# A nanobody interface on thiamine biosynthesis protein ThiS

## The covered surface

The binder covers a patch of ThiS from Flavivirga eckloniae where hydrophobic strand residues lie among polar loops and exposed backbone. It is a 119-residue nanobody (VHH), numbered sequentially along the chain rather than by an antibody scheme. All structures and effects on binding are computed from models of the complex, and none is measured.

Target sequence: MPRGLAPRHFIQTIKIVLFMIKISVNETTMEVEETTTISKLLTKIKSPSNGIAFAINNKIIAKEQWDSYYFNLNDNILIIQATQGG

Starting binder: QVQLQESGGGLVQAGGSLRLSCAASGITVSGNILAWYRQTPGKQRERIAIIGSSGSTDYVDSVKGRFTISRDDAKNTMYLQMNSLIPEDTAVYYCNLIIRALGRLRPFWGRGTQVTVSS

Predicted structure:
Amino acid sequence: MPRGLAPRHFIQTIKIVLFMIKISVNETTMEVEETTTISKLLTKIKSPSNGIAFAINNKIIAKEQWDSYYFNLNDNILIIQATQGG
Amino acid sequence: QVQLQESGGGLVQAGGSLRLSCAASGITVSGNILAWYRQTPGKQRERIAIIGSSGSTDYVDSVKGRFTISRDDAKNTMYLQMNSLIPEDTAVYYCNLIIRALGRLRPFWGRGTQVTVSS
Repeated sequence: MPRGLAPRHFIQTIKIVLFMIKISVNETTMEVEETTTISKLLTKIKSPSNGIAFAINNKIIAKEQWDSYYFNLNDNILIIQATQGG
Repeated sequence: QVQLQESGGGLVQAGGSLRLSCAASGITVSGNILAWYRQTPGKQRERIAIIGSSGSTDYVDSVKGRFTISRDDAKNTMYLQMNSLIPEDTAVYYCNLIIRALGRLRPFWGRGTQVTVSS
């Protein structure tokens, strides 16, 4: 709370109901909050942001969009490494 | 049986151009993600260009503006146009097709084509 004082009738506790949506990441189903961005997903699953390509429904999403790109229900996500072992 | 076959590699002088092709058989490329990788001795194979099913693309910084990936789904073929070549581009180039099969991602690889850029 800024400055510690607000009028009582201005403080309304809005119960924010975060809806979960189902997505698939590298063929594994998971649920994320509807407000999740690509950047937040990568953090949640502990994926590096360097050295990967990110596709939603086989469309490549450029890294410049990852902070503001949201998912839809049943989106199919592919995270594709830039290097291959061996 | 799935096969990917690269062609168009060879020896070229610095500043020159090459066009690589990757023809697929036994599988359709339409609807799938395609990529070009390259490998130099002693290093891991590294993706340099990738193209989505709708034509969206991405490149590593070292080839942006010089290389162009494209696809011709009617010919079941992917291409890499390589311009302004430099000796650092010397490598074996591999095409890659990724499909979704049975709850997992399955990559297919070509045999590779050598590109050698002389100074």

In the starting complex, binder I33, I50 and I98 gather around target I80. CDR1 and CDR2 form hydrogen bonds to the target loop carrying N58 and I60, while R100 and L105 of CDR3 reach target E27 and L78. Framework residues Y37, R45, R47 and W109 meet the target's C-terminal stretch, from I80 to Q84. Every mutation below is in the binder, and each design is built on the running best and compared with it.

## CDR2 and CDR3 at the polar loops

With S56K+L105F in place, the target is predicted to be engaged less well than by the running best, here the starting binder. In CDR2, S56 rests against target I60 and hydrogen-bonds to its backbone, while L105 in CDR3 lies against target N26, E27 and L78. The variant has no reliable binding geometry, so its new contacts are unknown. Both replacements are larger and may crowd the interface, but their effects cannot be separated.

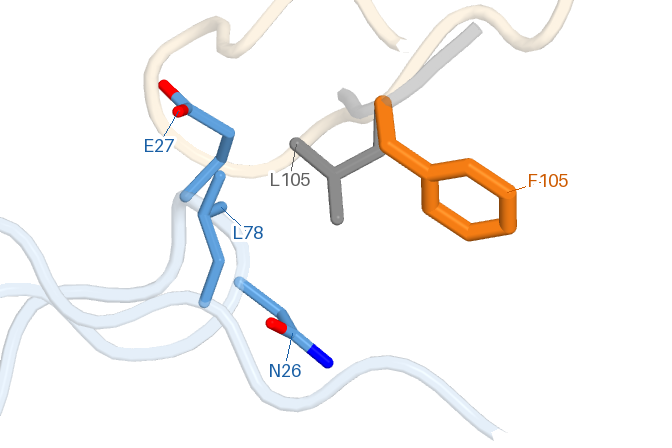
L105F, overlaid on the earlier design's pose near target N26, E27 and L78, with the old side chain in gray, the new one in orange and target residues in blue. Dashes in these pictures mark polar contacts in a single prediction; the text follows the consensus of the predictions, so the two can differ.

S54E is predicted to improve affinity for the target. The serine in CDR2 only grazes target K59, whereas the longer glutamate lies against it. A negative charge beside a lysine is plausibly favorable, although no salt bridge appears in the model. S54E is carried forward.

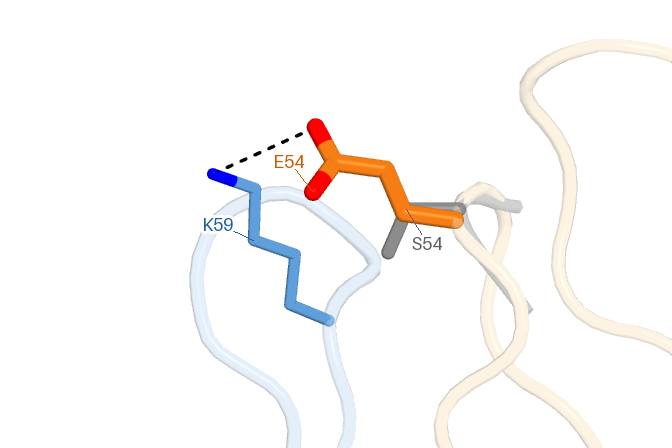
S54E beside target K59.

Predicted affinity for the R100Y variant stays about the same. The CDR3 arginine contacts target E27 and forms a salt bridge with it. Tyrosine keeps the contact without the charge pairing, and the backbone of binder L105 gains a hydrogen bond to E27. The salt bridge therefore seems replaceable, perhaps because the new bond compensates. The running best keeps R100.

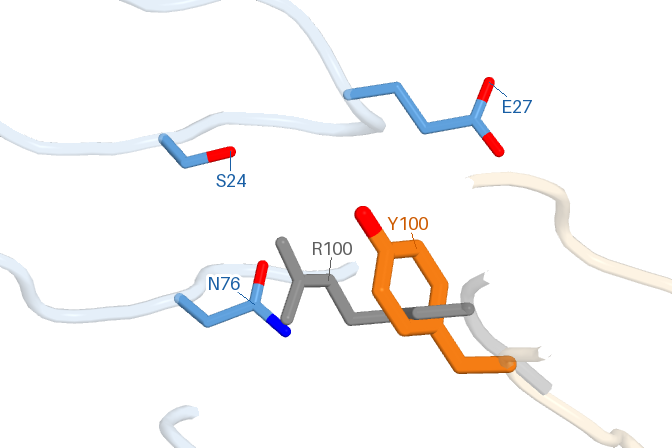
R100Y with target S24, E27 and N76.

## Around target N58, I60 and I80

The modelled interface of G31N+S56W is likely far worse than that of the running best. G31 in CDR1 hydrogen-bonds through its backbone to target N58, and S56 sits against target I60. After mutation, the binder cannot be placed with confidence. Asparagine may restrict a backbone shape that glycine permits, and tryptophan may be too bulky beside I60. Either could account for the loss.

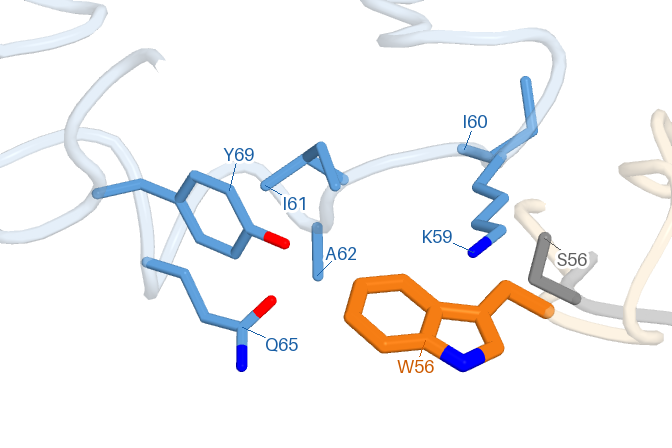
S56W with target K59, I60, I61, A62, Q65 and Y69.

The expected effect of I50Q+S56W on affinity is strongly detrimental. I50 in CDR2 covers target A53, I60 and I80, a nonpolar cluster that offers a glutamine amide few hydrogen-bond partners. No dependable arrangement of the complex emerges. All three designs with a large residue at position 56 fare poorly, which suggests limited room there, although each also carries a second mutation.

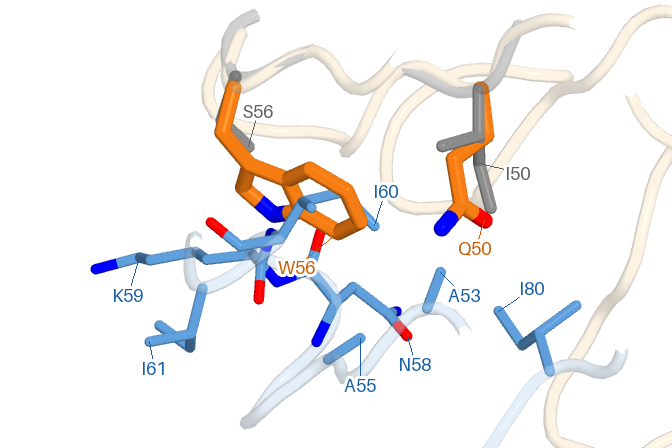
I50Q+S56W, overlaid on the earlier design's pose, with target A53, A55, N58, K59, I60, I61 and I80.

When I98A is applied, contact with the target is predicted to weaken. I98 in CDR3 rests on target I80, and the short alanine makes no persistent contact with ThiS. Binder Y37 also loses its hydrogen bond to the backbone of target Q81, and binder Q44 and R100 lose their packing with target T83 and E27, respectively. Hydrophobic bulk at position 98 thus appears to help seat the wider interface, and I98 stays.

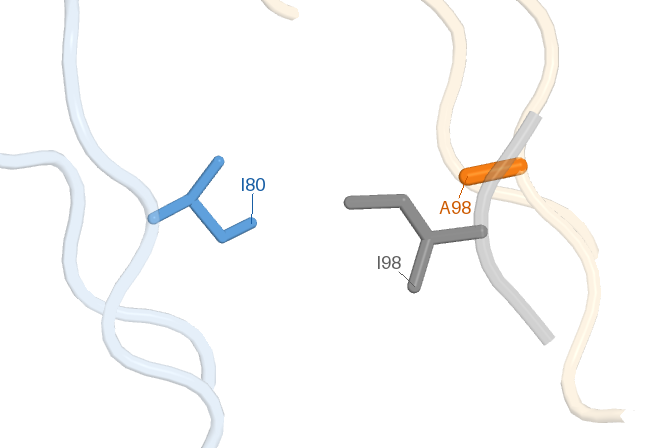
I98A opposite target I80.

With I33T+S53D in place, the target is predicted to be engaged far less well than by the running best. I33 in CDR1 spans target N58 and I80, and S53 in CDR2 hydrogen-bonds to the N58 backbone, both through its own backbone and through its hydroxyl. The variant's position on the target is uncertain. Threonine offers less nonpolar surface, and aspartate replaces a hydrogen-bond donor with a charge that a backbone carbonyl would repel. Both are plausible causes.

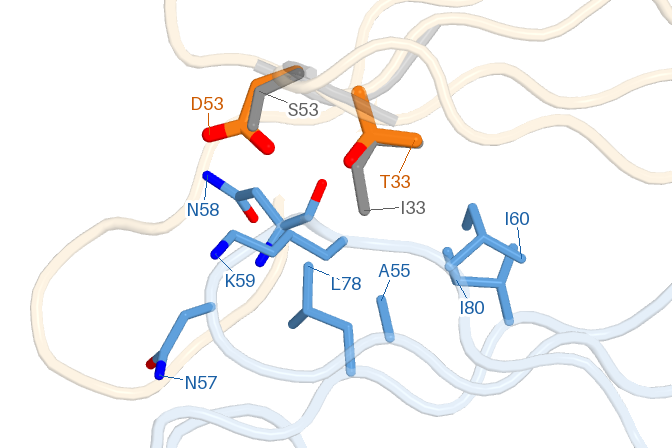
I33T+S53D, overlaid on the earlier design's pose, with target A55, N57, N58, K59, I60, L78 and I80.

E54L is predicted to weaken affinity sharply. The glutamate lies along target K59, and with leucine in its place the model finds no trustworthy binding mode. Leucine is of similar size but has no charge and cannot form side-chain hydrogen bonds. Since serine is also workable here, the problem may be a branched hydrophobe in a polar setting, as well as the lost charge.

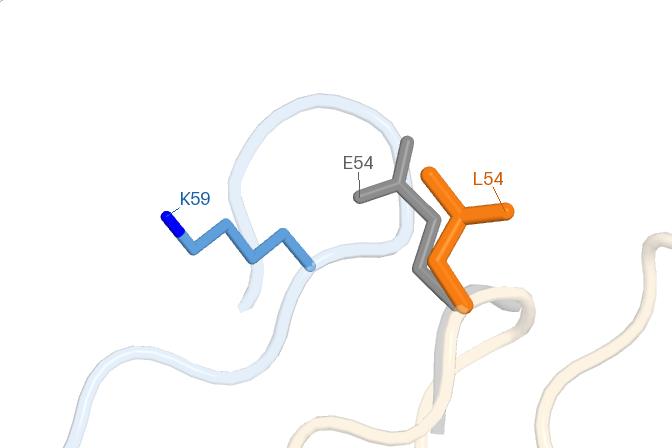
E54L beside target K59.

Predicted affinity for the G31N+I33P variant goes down steeply. The mutations alter both the CDR1 residue whose backbone bonds to target N58 and the one that bridges N58 and I80, and the complex is no longer well defined. Proline removes a backbone amide hydrogen and constrains the chain, so a distorted CDR1 is one possibility. Neither mutation is isolated.

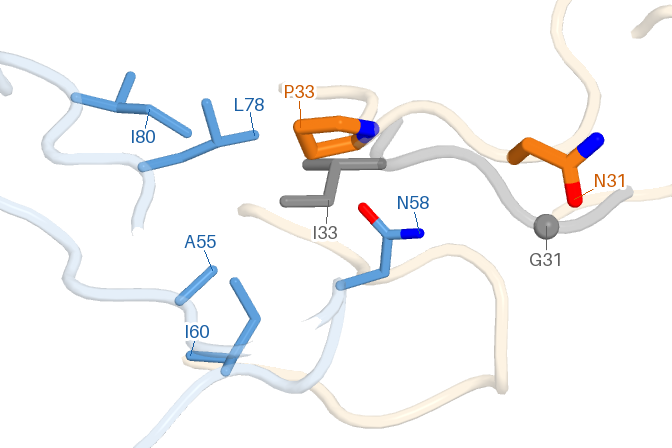
G31N+I33P with target A55, N58, I60, L78 and I80.

## Positions 51 and 52 of CDR2

The modelled interface of I51E is likely about as good as that of the running best. Isoleucine and glutamate alike make only marginal contact with target I60. Nearby, binder S53 gains packing with target N58 and a hydrogen bond to the K59 backbone, and S56 comes against K59. In CDR3, L105 loses its contact with target E27. These shifts may offset one another, and the mutation is not retained.

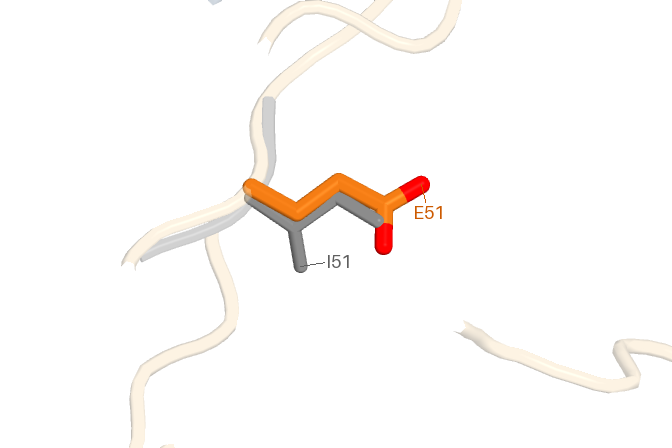
I51E, with no target residue close enough to be drawn.

The expected effect of G31Q+G52S on affinity is severely detrimental. G31 supplies its backbone bond to target N58, while G52 only brushes N58 and I60. With both glycines replaced, no convincing placement is found. Added side chains may prevent the close approach of these loops. Every design that replaces G31 fares far worse, but always alongside another mutation.

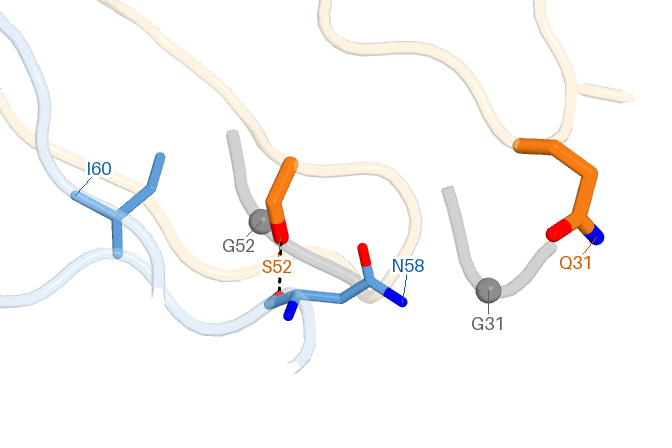
G31Q+G52S with target N58 and I60.

When I51H is applied, contact with the target is expected to weaken. Histidine, like isoleucine, scarcely reaches target I60. Binder R100 gains contact with target L78, but I50 loses target A53 and Q44 loses target T83. Direct contacts at position 51 do not explain why histidine costs more than glutamate, though the ring may disturb the neighboring I50. The running best is unchanged.

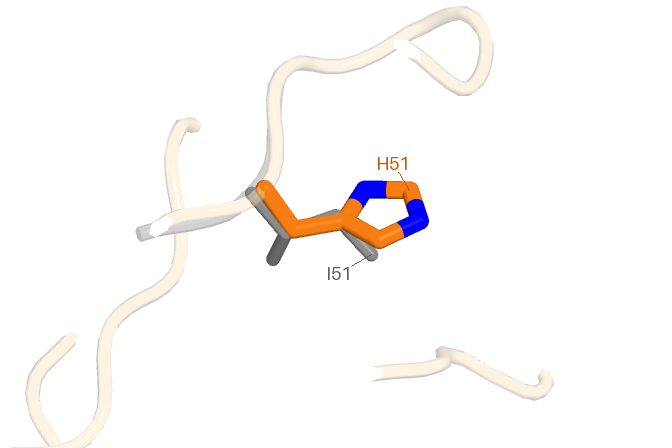
I51H, with no target residue near enough to be shown.

## CDR3 and the length of CDR2

With I98L+G103V in place, the target is predicted to be engaged better than by the running best. Leucine preserves the contact with target I80 that alanine loses, and valine, like glycine, only skims target E27. Binder R100 exchanges its packing and salt bridge with E27 for a hydrogen bond to the backbone of target N26. The L105 backbone gains a bond to E27, and Y37 loses its bond to target Q81. CDR3 may be settling into a better fit, but neither mutation can be credited alone. Both are carried forward.

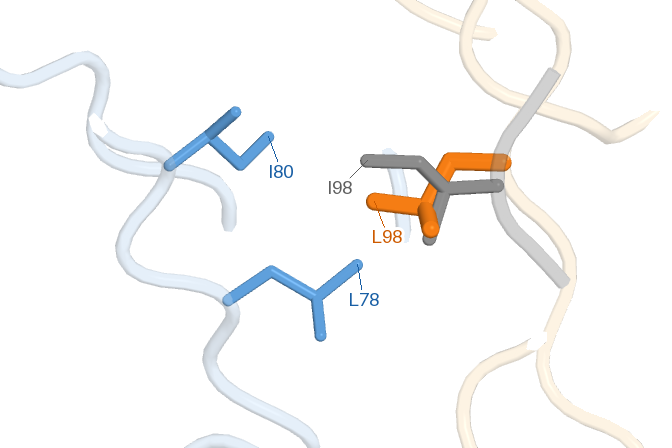
I98L with target L78 and I80.

E54H is predicted to reduce affinity greatly. In the running best, E54 now makes only light contact with target K59, yet histidine leaves the binder without a credible position on ThiS. So small a contact does not explain so large a loss. Together with E54L, the result suggests that this site disfavors rings and branched hydrophobes while accepting a small polar or flexible acidic residue.

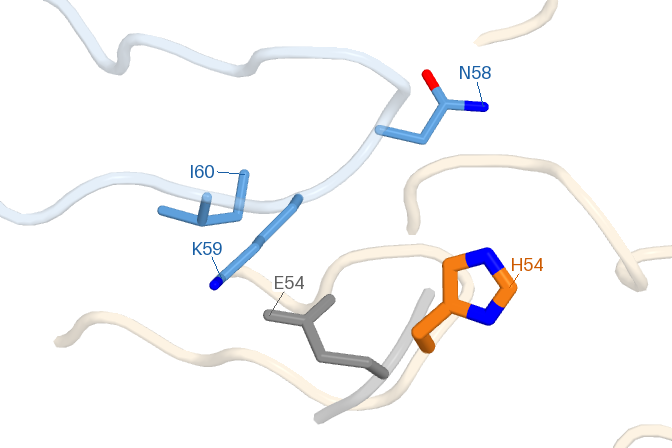
E54H with target N58, K59 and I60.

Predicted affinity for the S56G+I99K variant goes up substantially. Glycine gives up the serine's hydrogen bond and packing with target I60, and only grazes K59 and I60. In exchange, binder E54 and G55 form backbone-to-backbone hydrogen bonds with target N58 and I60, respectively, and E54 also rests against N58. Binder G31 and I33 lose their contacts with N58, and Q44 loses target T83.

Position 99 in CDR3 has no lasting contact with the target as either isoleucine or lysine. The contacts suggest that glycine frees CDR2 to align with the target backbone, though an indirect contribution from I99K cannot be excluded. Both mutations join the running best.

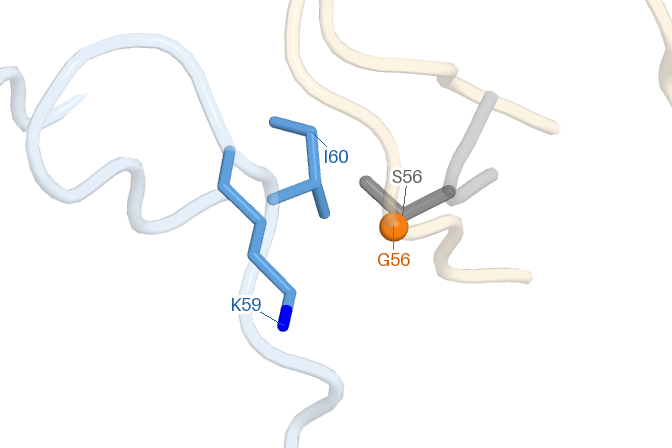
S56G beside target K59 and I60.

The modelled interface of D58P is likely far worse than that of the running best. Binder D58 in CDR2 lies against target A62 and hydrogen-bonds to the backbone of target K63, while sitting near the like charge of target E64. Proline removes that possible repulsion, but the predicted complex becomes unreliable. The lost hydrogen bond, or a disrupted binder backbone, probably outweighs any relief. D58 is kept.

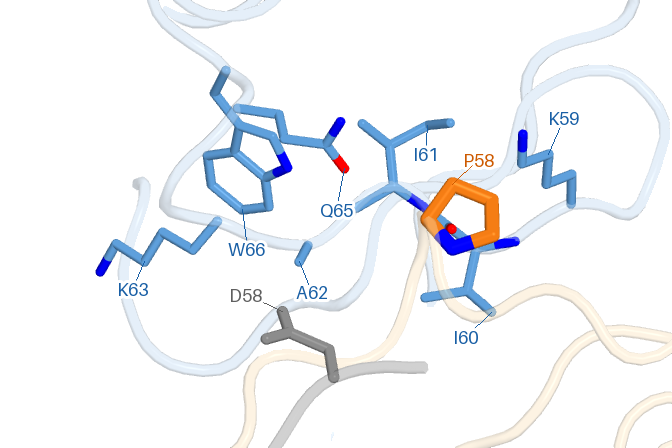
D58P, overlaid on the earlier design's pose, with target K59, I60, I61, A62, K63, Q65 and W66.

## The resulting interface

The best design overall carries S54E+S56G+I98L+I99K+G103V. It is predicted to bind far better than the starting nanobody, and its interface is modelled with confidence.

Best design: QVQLQESGGGLVQAGGSLRLSCAASGITVSGNILAWYRQTPGKQRERIAIIGSEGGTDYVDSVKGRFTISRDDAKNTMYLQMNSLIPEDTAVYYCNLLKRALVRLRPFWGRGTQVTVSS

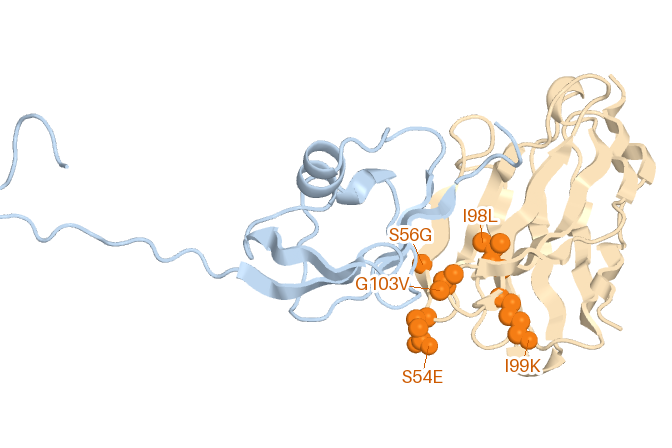
The whole final complex, with the target in pale blue, the binder in pale orange and side chains that differ from the start as orange spheres.

## What ThiS asks of a binder

The predictions favor hydrophobic cover over target I80 and its neighbors A53, I60 and L78, supplied in the best design by binder I33, I50 and L105. Position 98 also does better with isoleucine or leucine than with alanine.

Along target N58 to I60, they favor backbone pairing through binder positions 53 to 55. The preferred CDR2 has glutamate at 54 beside target K59 and glycine at 56, the latter tried only together with I99K. Binder D58 extends this edge with its hydrogen bond to target K63.

Polar contacts complete the rim. Binder Y37 and R47 bond to the target backbone from I80 to A82, W109 meets target Q84, and binder K64 pairs with target E64, although none of these is tested by mutation. R100 again forms a salt bridge with target E27, but tyrosine does about as well where it is tried.

The predictions argue against leucine or histidine at binder position 54, histidine at 51, alanine at 98 and proline at 58. On evidence from paired mutations only, they also discourage large side chains at 56, replacement of the glycines at 31 and 52, polar residues at 33 and 50, proline at 33, aspartate at 53 and phenylalanine at 105.